# Mutating a nanobody against a Dabb family protein

The target is a Dabb family protein from Chitinophagaceae: MKKTAYIFSLFASIVFANNLSAQTGSPLHLLRHIVIITFKTDSSGDSIKALDDTYTALSKSSLVKDFELGVNVSARDTALVKHVYVTTFASKDDMKGYSKNPEYARLFKLSLPIADDVTVVDYWVNK

The starting nanobody, numbered sequentially rather than by an antibody scheme: QVQLVESGGGLVQAGGSLKVSCAASGRNFKLIFMAWFRQAPGKEREFVSGIFLDGYAEYADSVKGRFTISRDNTKNTVSLQMDSLKPEDTAVYYCAALPKLPDDVYSAKEYPYWGQGTQVTVSS

Co-folded model of the target and the binder:
Amino acid sequence: MKKTAYIFSLFASIVFANNLSAQTGSPLHLLRHIVIITFKTDSSGDSIKALDDTYTALSKSSLVKDFELGVNVSARDTALVKHVYVTTFASKDDMKGYSKNPEYARLFKLSLPIADDVTVVDYWVNK
Amino acid sequence: QVQLVESGGGLVQAGGSLKVSCAASGRNFKLIFMAWFRQAPGKEREFVSGIFLDGYAEYADSVKGRFTISRDNTKNTVSLQMDSLKPEDTAVYYCAALPKLPDDVYSAKEYPYWGQGTQVTVSS
């Protein structure tokens, strides 16, 4: 059993039409992987867009069940640019496989010069 | 304000395996990136492997495919499983950590937190 070493809980729910699972011990769970990046104040819009575009391209992986990109609009954080990347997987194994994609190295390298802070939250979405 | 303590070093024959571990302790904070560096006698400290908070792992070319890094954020530990060891892997292995991402995670000078190191010796 592979284990992801980063978990904080954030409450979000996706409700799909219920698959009536009649059997086996596999739960009807989705793994929500949330990355929140606060960008440095001197980061260029082009650099942030390149990171966003790379996340969006990676979301096309067959291991990804859903992807959402959000831009923070909270009044408390208006001084800092903050993006939220929500990627949904069927299992921890699929998330680990996604992070081993060679193109994921590009995400990491693009984030280095522009990320001021990064928060990662993983949680299970129950039906 | 963070203490890093390595363990698991030792002597192993070429082709063998060894696991080194690092435990972080201290005040409440997060370590965005944790890494292993190594230093052979007379050499500069070099990047071996590092792991981001989300589990993304980087490897130096010389160890890729042989070494596996992992972290447990609930225990604040990072481990390096070293397989197919060669005599040239002989070095002191240092745990290092970043509370914030620099432009470059491969340069030892960017890391504010270091362990005291653990010796790994690979005999031929």
């Amino acid at each position: 059993m592979k284990k992801t070493a980063y978990i904080f809980s954030l409450f979000a729910s996706i409700v799909f039409a219920n698959n009536l699972s009649a059997q086996t011990g596999s739960p009807l769970h989705l793994l929500r992987h949330i990355v929140i990046i606060t960008f440095k104040t001197d980061s260029s819009g082009d650099s942030i867009k390149a990171l966003d575009d790379t996340y969006t391209a990676l979301s096309k992986s067959s291991l990804v069940k859903d992807f959402e990109l959000g831009v923070n609009v909270s009044a408390r954080d208006t001084a800092l640019v903050k993006h939220v990347y929500v990627t949904t997987f069927a299992s921890k194994d699929d998330m680990k496989g996604y992070s081993k994609n060679p193109e994921y190295a590009r995400l990491f390298k693009l984030s280095l010069p522009i990320a001021d802070d990064v928060t990662v939250v993983d949680y299970w979405v129950n039906k | 304000q963070v203490q890093l303590v390595e363990s698991g070093g030792g002597l192993v024959q070429a082709g063998g395996s060894l696991k080194v571990s690092c435990a972080a302790s201290g005040r409440n904070f997060k370590l965005i990136f944790m890494a292993w560096f190594r230093q052979a006698p007379g050499k500069e400290r070099e990047f071996v492997s590092g792991i981001f908070l989300d589990g993304y792992a980087e490897y130096a070319d010389s160890v890729k495919g042989r070494f596996t890094i992992s972290r447990d954020n609930t225990k604040n530990t990072v481990s390096l499983q070293m397989d197919s060891l060669k005599p040239e892997d002989t070095a002191v292995y240092y745990c290092a950590a970043l509370p914030k991402l620099p432009d470059d995670v491969y340069s030892a000078k960017e890391y504010p937190y270091w362990g005291q190191g653990t010796q790994v010796t690979v005999s031929s």

All structures and binding effects here are computed predictions, and experiments might show something different.

## Design 1: I32L

The nanobody's I32, in CDR1, only grazes the target's strand residues D117 and V118. Leucine keeps its size and hydrophobicity but moves the branch one carbon farther from the backbone.

Predicted affinity is higher than for the starting nanobody, and this design becomes the baseline. L32 packs against target V118, probably because the shifted branch brings a methyl group within better reach. The gain comes despite the loss of a salt bridge elsewhere, between nanobody D103 and target K40.

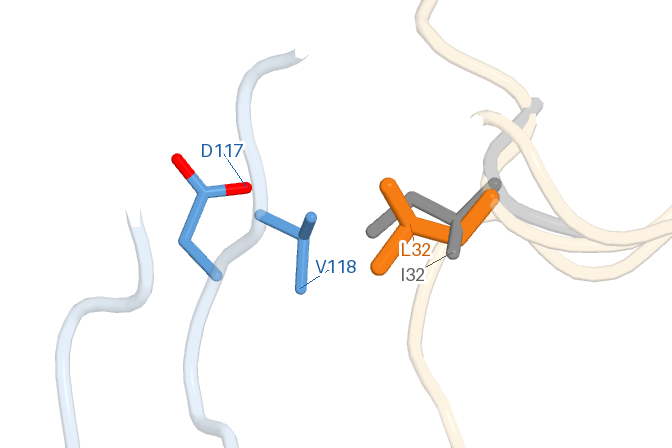
I32L beside target D117 and V118, with the old side chain in gray, the new one in orange and target residues in blue. Dashes in these pictures mark polar contacts in a single prediction; the discussion ignores those that don't recur across predictions.

## Design 2: D54Y

In CDR2, D54 hydrogen-bonds to the target's helix residue Y104 and rests against it. Tyrosine replaces this short acid with a large, neutral aromatic group.

The design ranks far lower than the baseline, so D54 stays. No reliable binding arrangement emerges, which leaves no new contacts to interpret. Plausibly the ring needs more room than the site offers and cannot reproduce the aspartate's hydrogen bond.

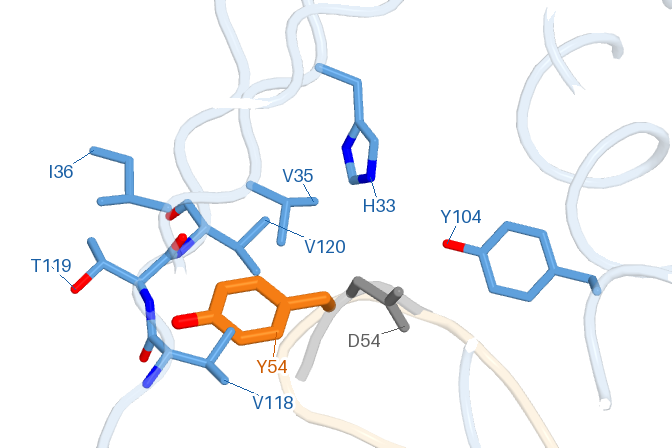
D54Y overlaid on the baseline pose, with nearby target residues including Y104, V118 and V120.

## Design 3: D103E

In the baseline, D103 of CDR3 makes only glancing contact with target K40, L112 and P113. Glutamate keeps the negative charge and adds one methylene group.

The predicted effect is positive, and D103E joins I32L in the baseline. E103 now lies against target P113, suggesting that the longer chain reaches a surface that aspartate only brushes. The salt bridge to target K40 does not return, so packing is the likelier explanation.

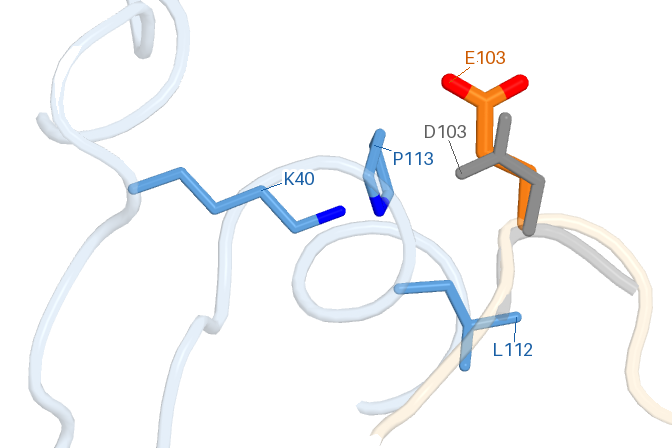
D103E beside target K40, L112 and P113.

## Design 4: Y56K

The ring of Y56 in CDR2 lies against Y104, A105 and F108 on a target helix. Lysine offers a flexible hydrocarbon chain with a positive tip.

Predicted affinity is much lower, and the nanobody's placement becomes uncertain. A thin, charged chain probably cannot cover this largely nonpolar patch as a broad ring does. The baseline keeps Y56.

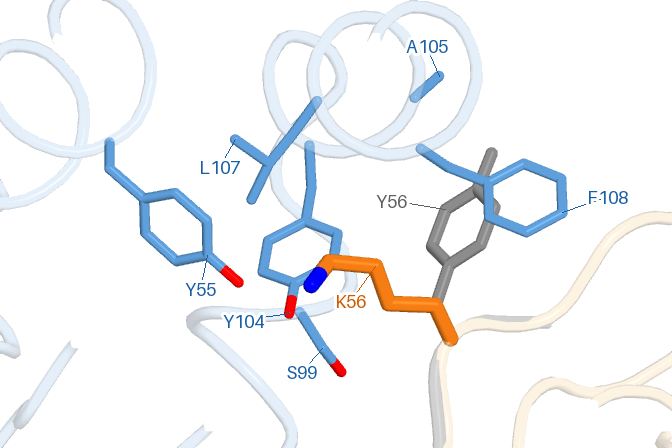
Y56K superimposed on the baseline pose, near target residues including Y104, A105 and F108.

## Design 5: V105I

The nanobody's V105, in CDR3, packs against target F108. Isoleucine preserves its branching next to the backbone and adds a single carbon.

This mutation has a strongly negative predicted effect and is dropped. The complex cannot be modelled with confidence. Since nanobody F33, F52, Y56 and E58 also gather around target F108, there may be no space for even one more carbon.

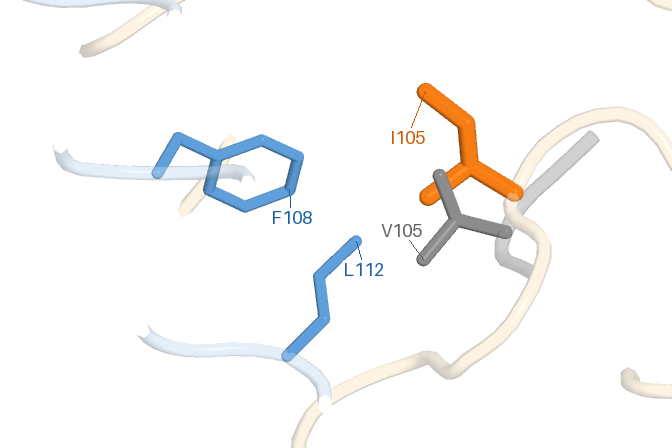
V105I laid onto the baseline pose beside target F108 and L112.

## Design 6: K100L

K100 in CDR3 forms a salt bridge with target D116 and a hydrogen bond to that residue's backbone. Leucine is shorter, uncharged and entirely hydrocarbon in its side chain.

The variant ranks far lower, with no dependable pose, and K100 is retained. A leucine side chain can make neither polar interaction, which likely accounts for the drop.

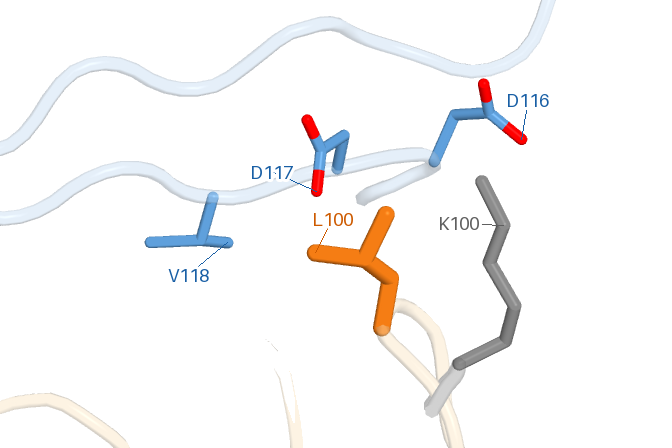
K100L overlaid on the baseline pose beside target D116, D117 and V118.

## Design 7: L53N

In the baseline, L53 of CDR2 sits against the target's strand residues V118 and V120. Asparagine has a similar outline but ends in a polar amide.

Predicted affinity is far lower, so the mutation is discarded. The binding geometry is unresolved, but a reasonable inference is that an amide gives up hydrogen bonds to water and gets none back from the valine side chains.

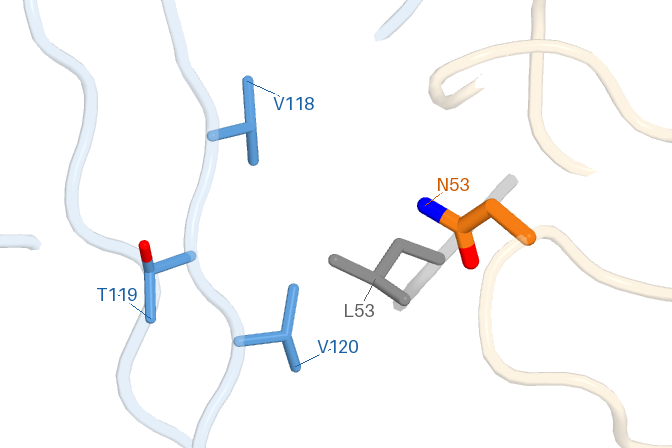
L53N beside target V118, T119 and V120.

## Design 8: Y106L

Y106 in CDR3 only brushes the target's helix residue K109. Leucine keeps some hydrophobic bulk while removing the ring and its hydroxyl.

The predicted effect is large and negative, and Y106 stays. The variant has no trustworthy pose, and the faint original contact does not explain such a loss. The tyrosine may instead support the shape of CDR3.

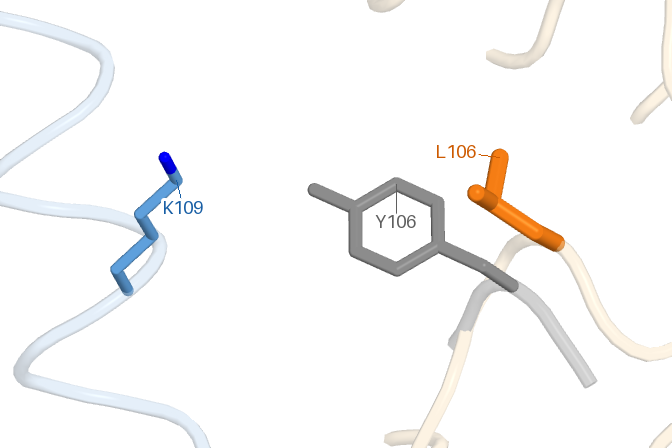
Y106L beside target K109.

## Design 9: K100H

Histidine now replaces K100, the CDR3 lysine that engages both the carboxylate and the backbone of target D116. It can form hydrogen bonds, is shorter, and is mostly uncharged at neutral pH.

This design ranks much lower and cannot be placed reliably on the target, leaving the baseline unchanged. Together with K100L, it suggests that the site needs lysine's reach and positive charge, and that polarity alone is insufficient.

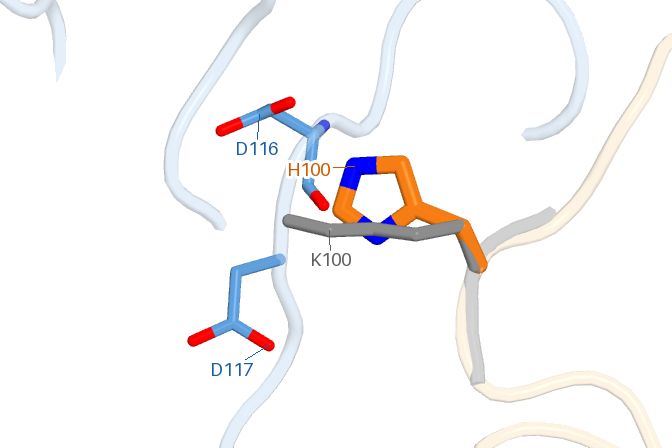
K100H superimposed on the baseline pose beside target D116 and D117.

## Design 10: L32V

The baseline's L32, in CDR1, rests against target V118. Valine is one carbon smaller and branches next to the backbone, like the original isoleucine.

Predicted affinity is lower, so L32 is kept. V32 only skims target V118, much as I32 does in the starting nanobody. All three residues fit the idea that a branch farther from the backbone reaches this surface best.

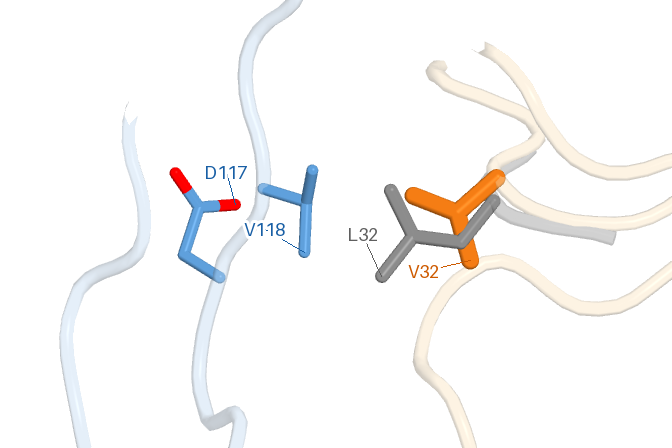
L32V beside target D117 and V118.

## Design 11: E103R

E103 in CDR3 lies against the target's loop residue P113. Arginine lengthens the side chain and reverses its charge.

A strongly negative predicted effect follows, and E103 remains. With no well-defined complex to inspect, the cause is uncertain. The positive charge may be repelled by nearby target K40, or the larger group may fit poorly.

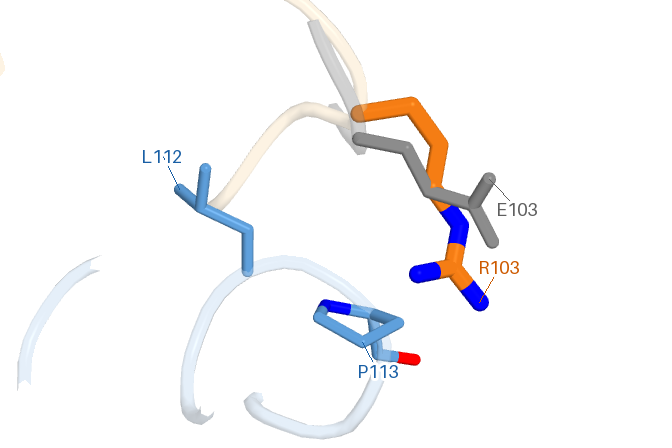
E103R laid onto the baseline pose beside target L112 and P113.

## Design 12: F33Y

F33 in CDR1 makes aromatic contact with target F108. Tyrosine retains the ring and adds a hydroxyl at its tip.

The mutant ranks far below the baseline and is set aside. Its pose is unreliable, but the hydroxyl could crowd neighbouring residues or be buried without a hydrogen-bond partner. As with V105I, a small addition beside target F108 is poorly tolerated.

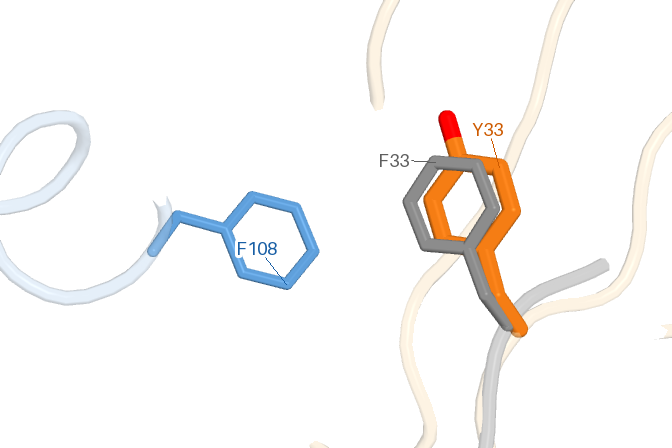
F33Y beside target F108.

## Design 13: D54E

Glutamate replaces D54, the CDR2 residue that touches and hydrogen-bonds to target Y104. The charge is unchanged, and the carboxylate moves one methylene outward.

Predicted affinity is much lower, with no convincing binding arrangement, so D54 is retained. Both replacements tried here are larger than aspartate. The site therefore seems to need a short side chain that positions its hydrogen-bond acceptor precisely.

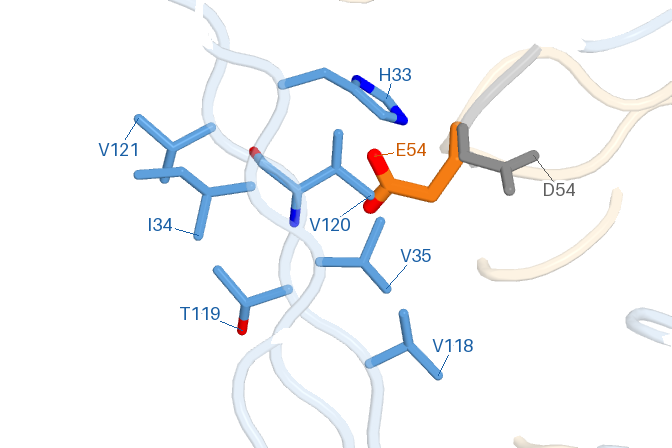
D54E overlaid on the baseline pose, near target residues including H33, V35 and V120.

## Design 14: E103W

Tryptophan takes the place of E103, the CDR3 glutamate resting on target P113. This exchanges a flexible acid for a broad, neutral ring system.

The predicted effect is sharply negative, and the baseline stands. Although aromatic rings often stack well on proline, no reliable pose appears here. Considered alongside aspartate and arginine, the result suggests a preference for a medium-length acid, though size and charge are not cleanly separated.

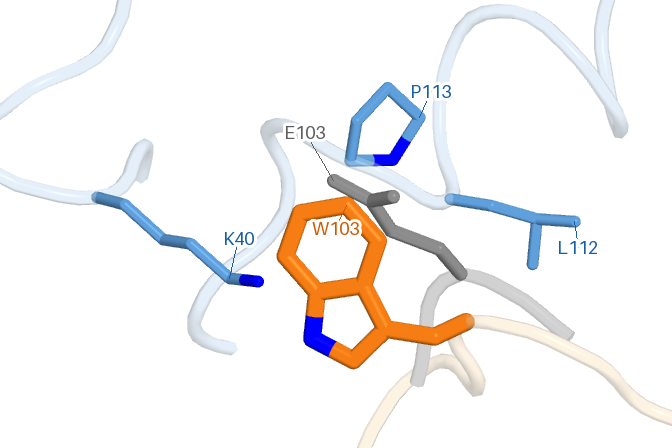
E103W superimposed on the baseline pose beside target K40, L112 and P113.

## Design 15: L53E

L53 of CDR2 makes hydrophobic contact with target V118 and V120. Glutamate brings a longer chain ending in a negative charge.

This variant ranks far lower and is not carried forward. Its position on the target is uncertain. Burying a charge against valines is probably costly, which agrees with L53N in pointing to a need for a nonpolar residue.

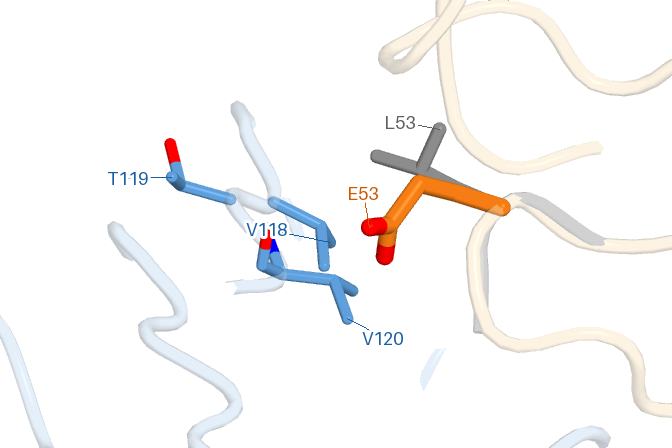
L53E laid onto the baseline pose beside target V118, T119 and V120.

## Design 16: K30Y

K30 in CDR1 forms a salt bridge with target D117 and hydrogen-bonds to target T119 and the backbone of target V118. Tyrosine substitutes a rigid ring and a neutral hydroxyl.

Predicted affinity is far lower, and K30 stays. The prediction gives no dependable complex. A hydroxyl cannot form the salt bridge, and it is unlikely to serve several acceptors as lysine's ammonium group does.

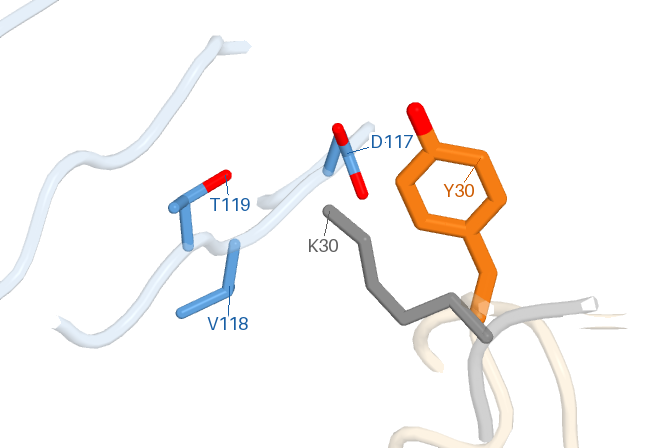
K30Y overlaid on the baseline pose beside target D117, V118 and T119.

## Design 17: L53I

Isoleucine replaces L53, the CDR2 leucine lying against target V118 and V120. Size and hydrophobicity are preserved, while the branch moves closer to the backbone.

The design ranks higher and becomes the baseline. I53 packs against the same target valines, so the contacts alone do not explain the gain. Unlike asparagine and glutamate, it keeps the patch nonpolar, and its shape may fit more snugly than leucine's.

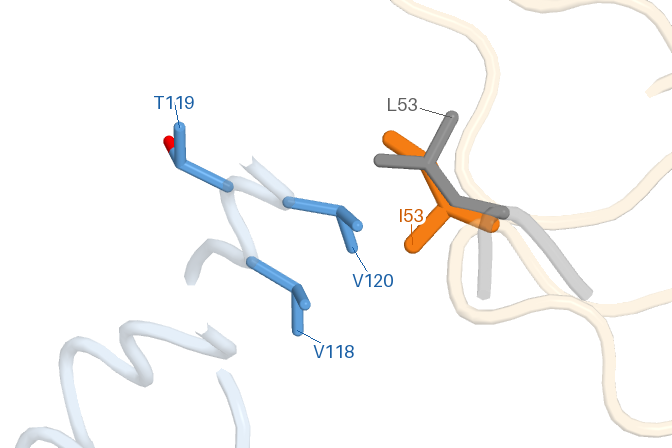
L53I beside target V118, T119 and V120.

## What this target wants from a binder

The best design overall carries I32L, D103E and L53I. It ranks far higher than the starting nanobody, and its interface is predicted with confidence.

Its sequence is: QVQLVESGGGLVQAGGSLKVSCAASGRNFKLLFMAWFRQAPGKEREFVSGIFIDGYAEYADSVKGRFTISRDNTKNTVSLQMDSLKPEDTAVYYCAALPKLPEDVYSAKEYPYWGQGTQVTVSS

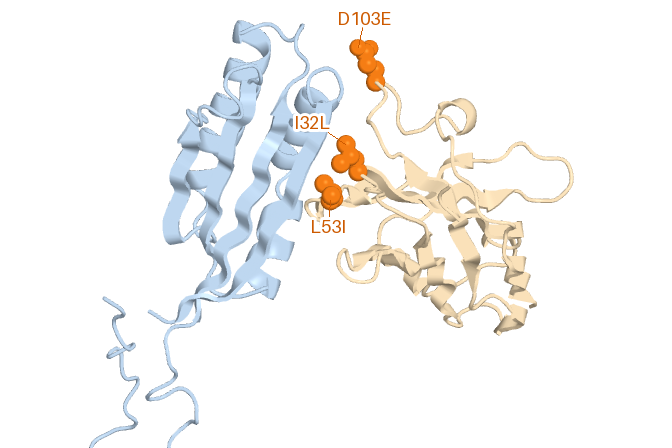
The whole final complex, with the target in pale blue, the nanobody in pale orange and the side chains changed by I32L, L53I and D103E as orange spheres.

Along the target strand from D116 to V120, the predictions favor long, positive side chains for the acids and aliphatic ones for the valines. Nanobody K30 and K100 supply salt bridges and hydrogen bonds to the target backbone, while L32, F52 and I53 cover the nonpolar surface. The preferred branching depends on the site, with leucine favored at nanobody position 32 and isoleucine at 53.

On the target helix, the modelled interface centres on F108, which is surrounded by nanobody F33, F52, Y56, E58 and V105. The predictions favor a plain aromatic ring at 33, tyrosine at 56 and a small hydrophobic residue at 105, with a short acid at 54 to meet target Y104. Nearby, nanobody L101 touches target L112, and glutamate is preferred at 103, against target P113. Nanobody F52, E58 and L101 are never mutated, so their importance is inferred from contacts alone.

The predictions disfavor neutral replacements for the two interface lysines, polar residues at nanobody position 53, lysine at 56, arginine or tryptophan at 103, and extra bulk at 33, 54 or 105. They also favor keeping nanobody Y106, even though it has little contact with the target.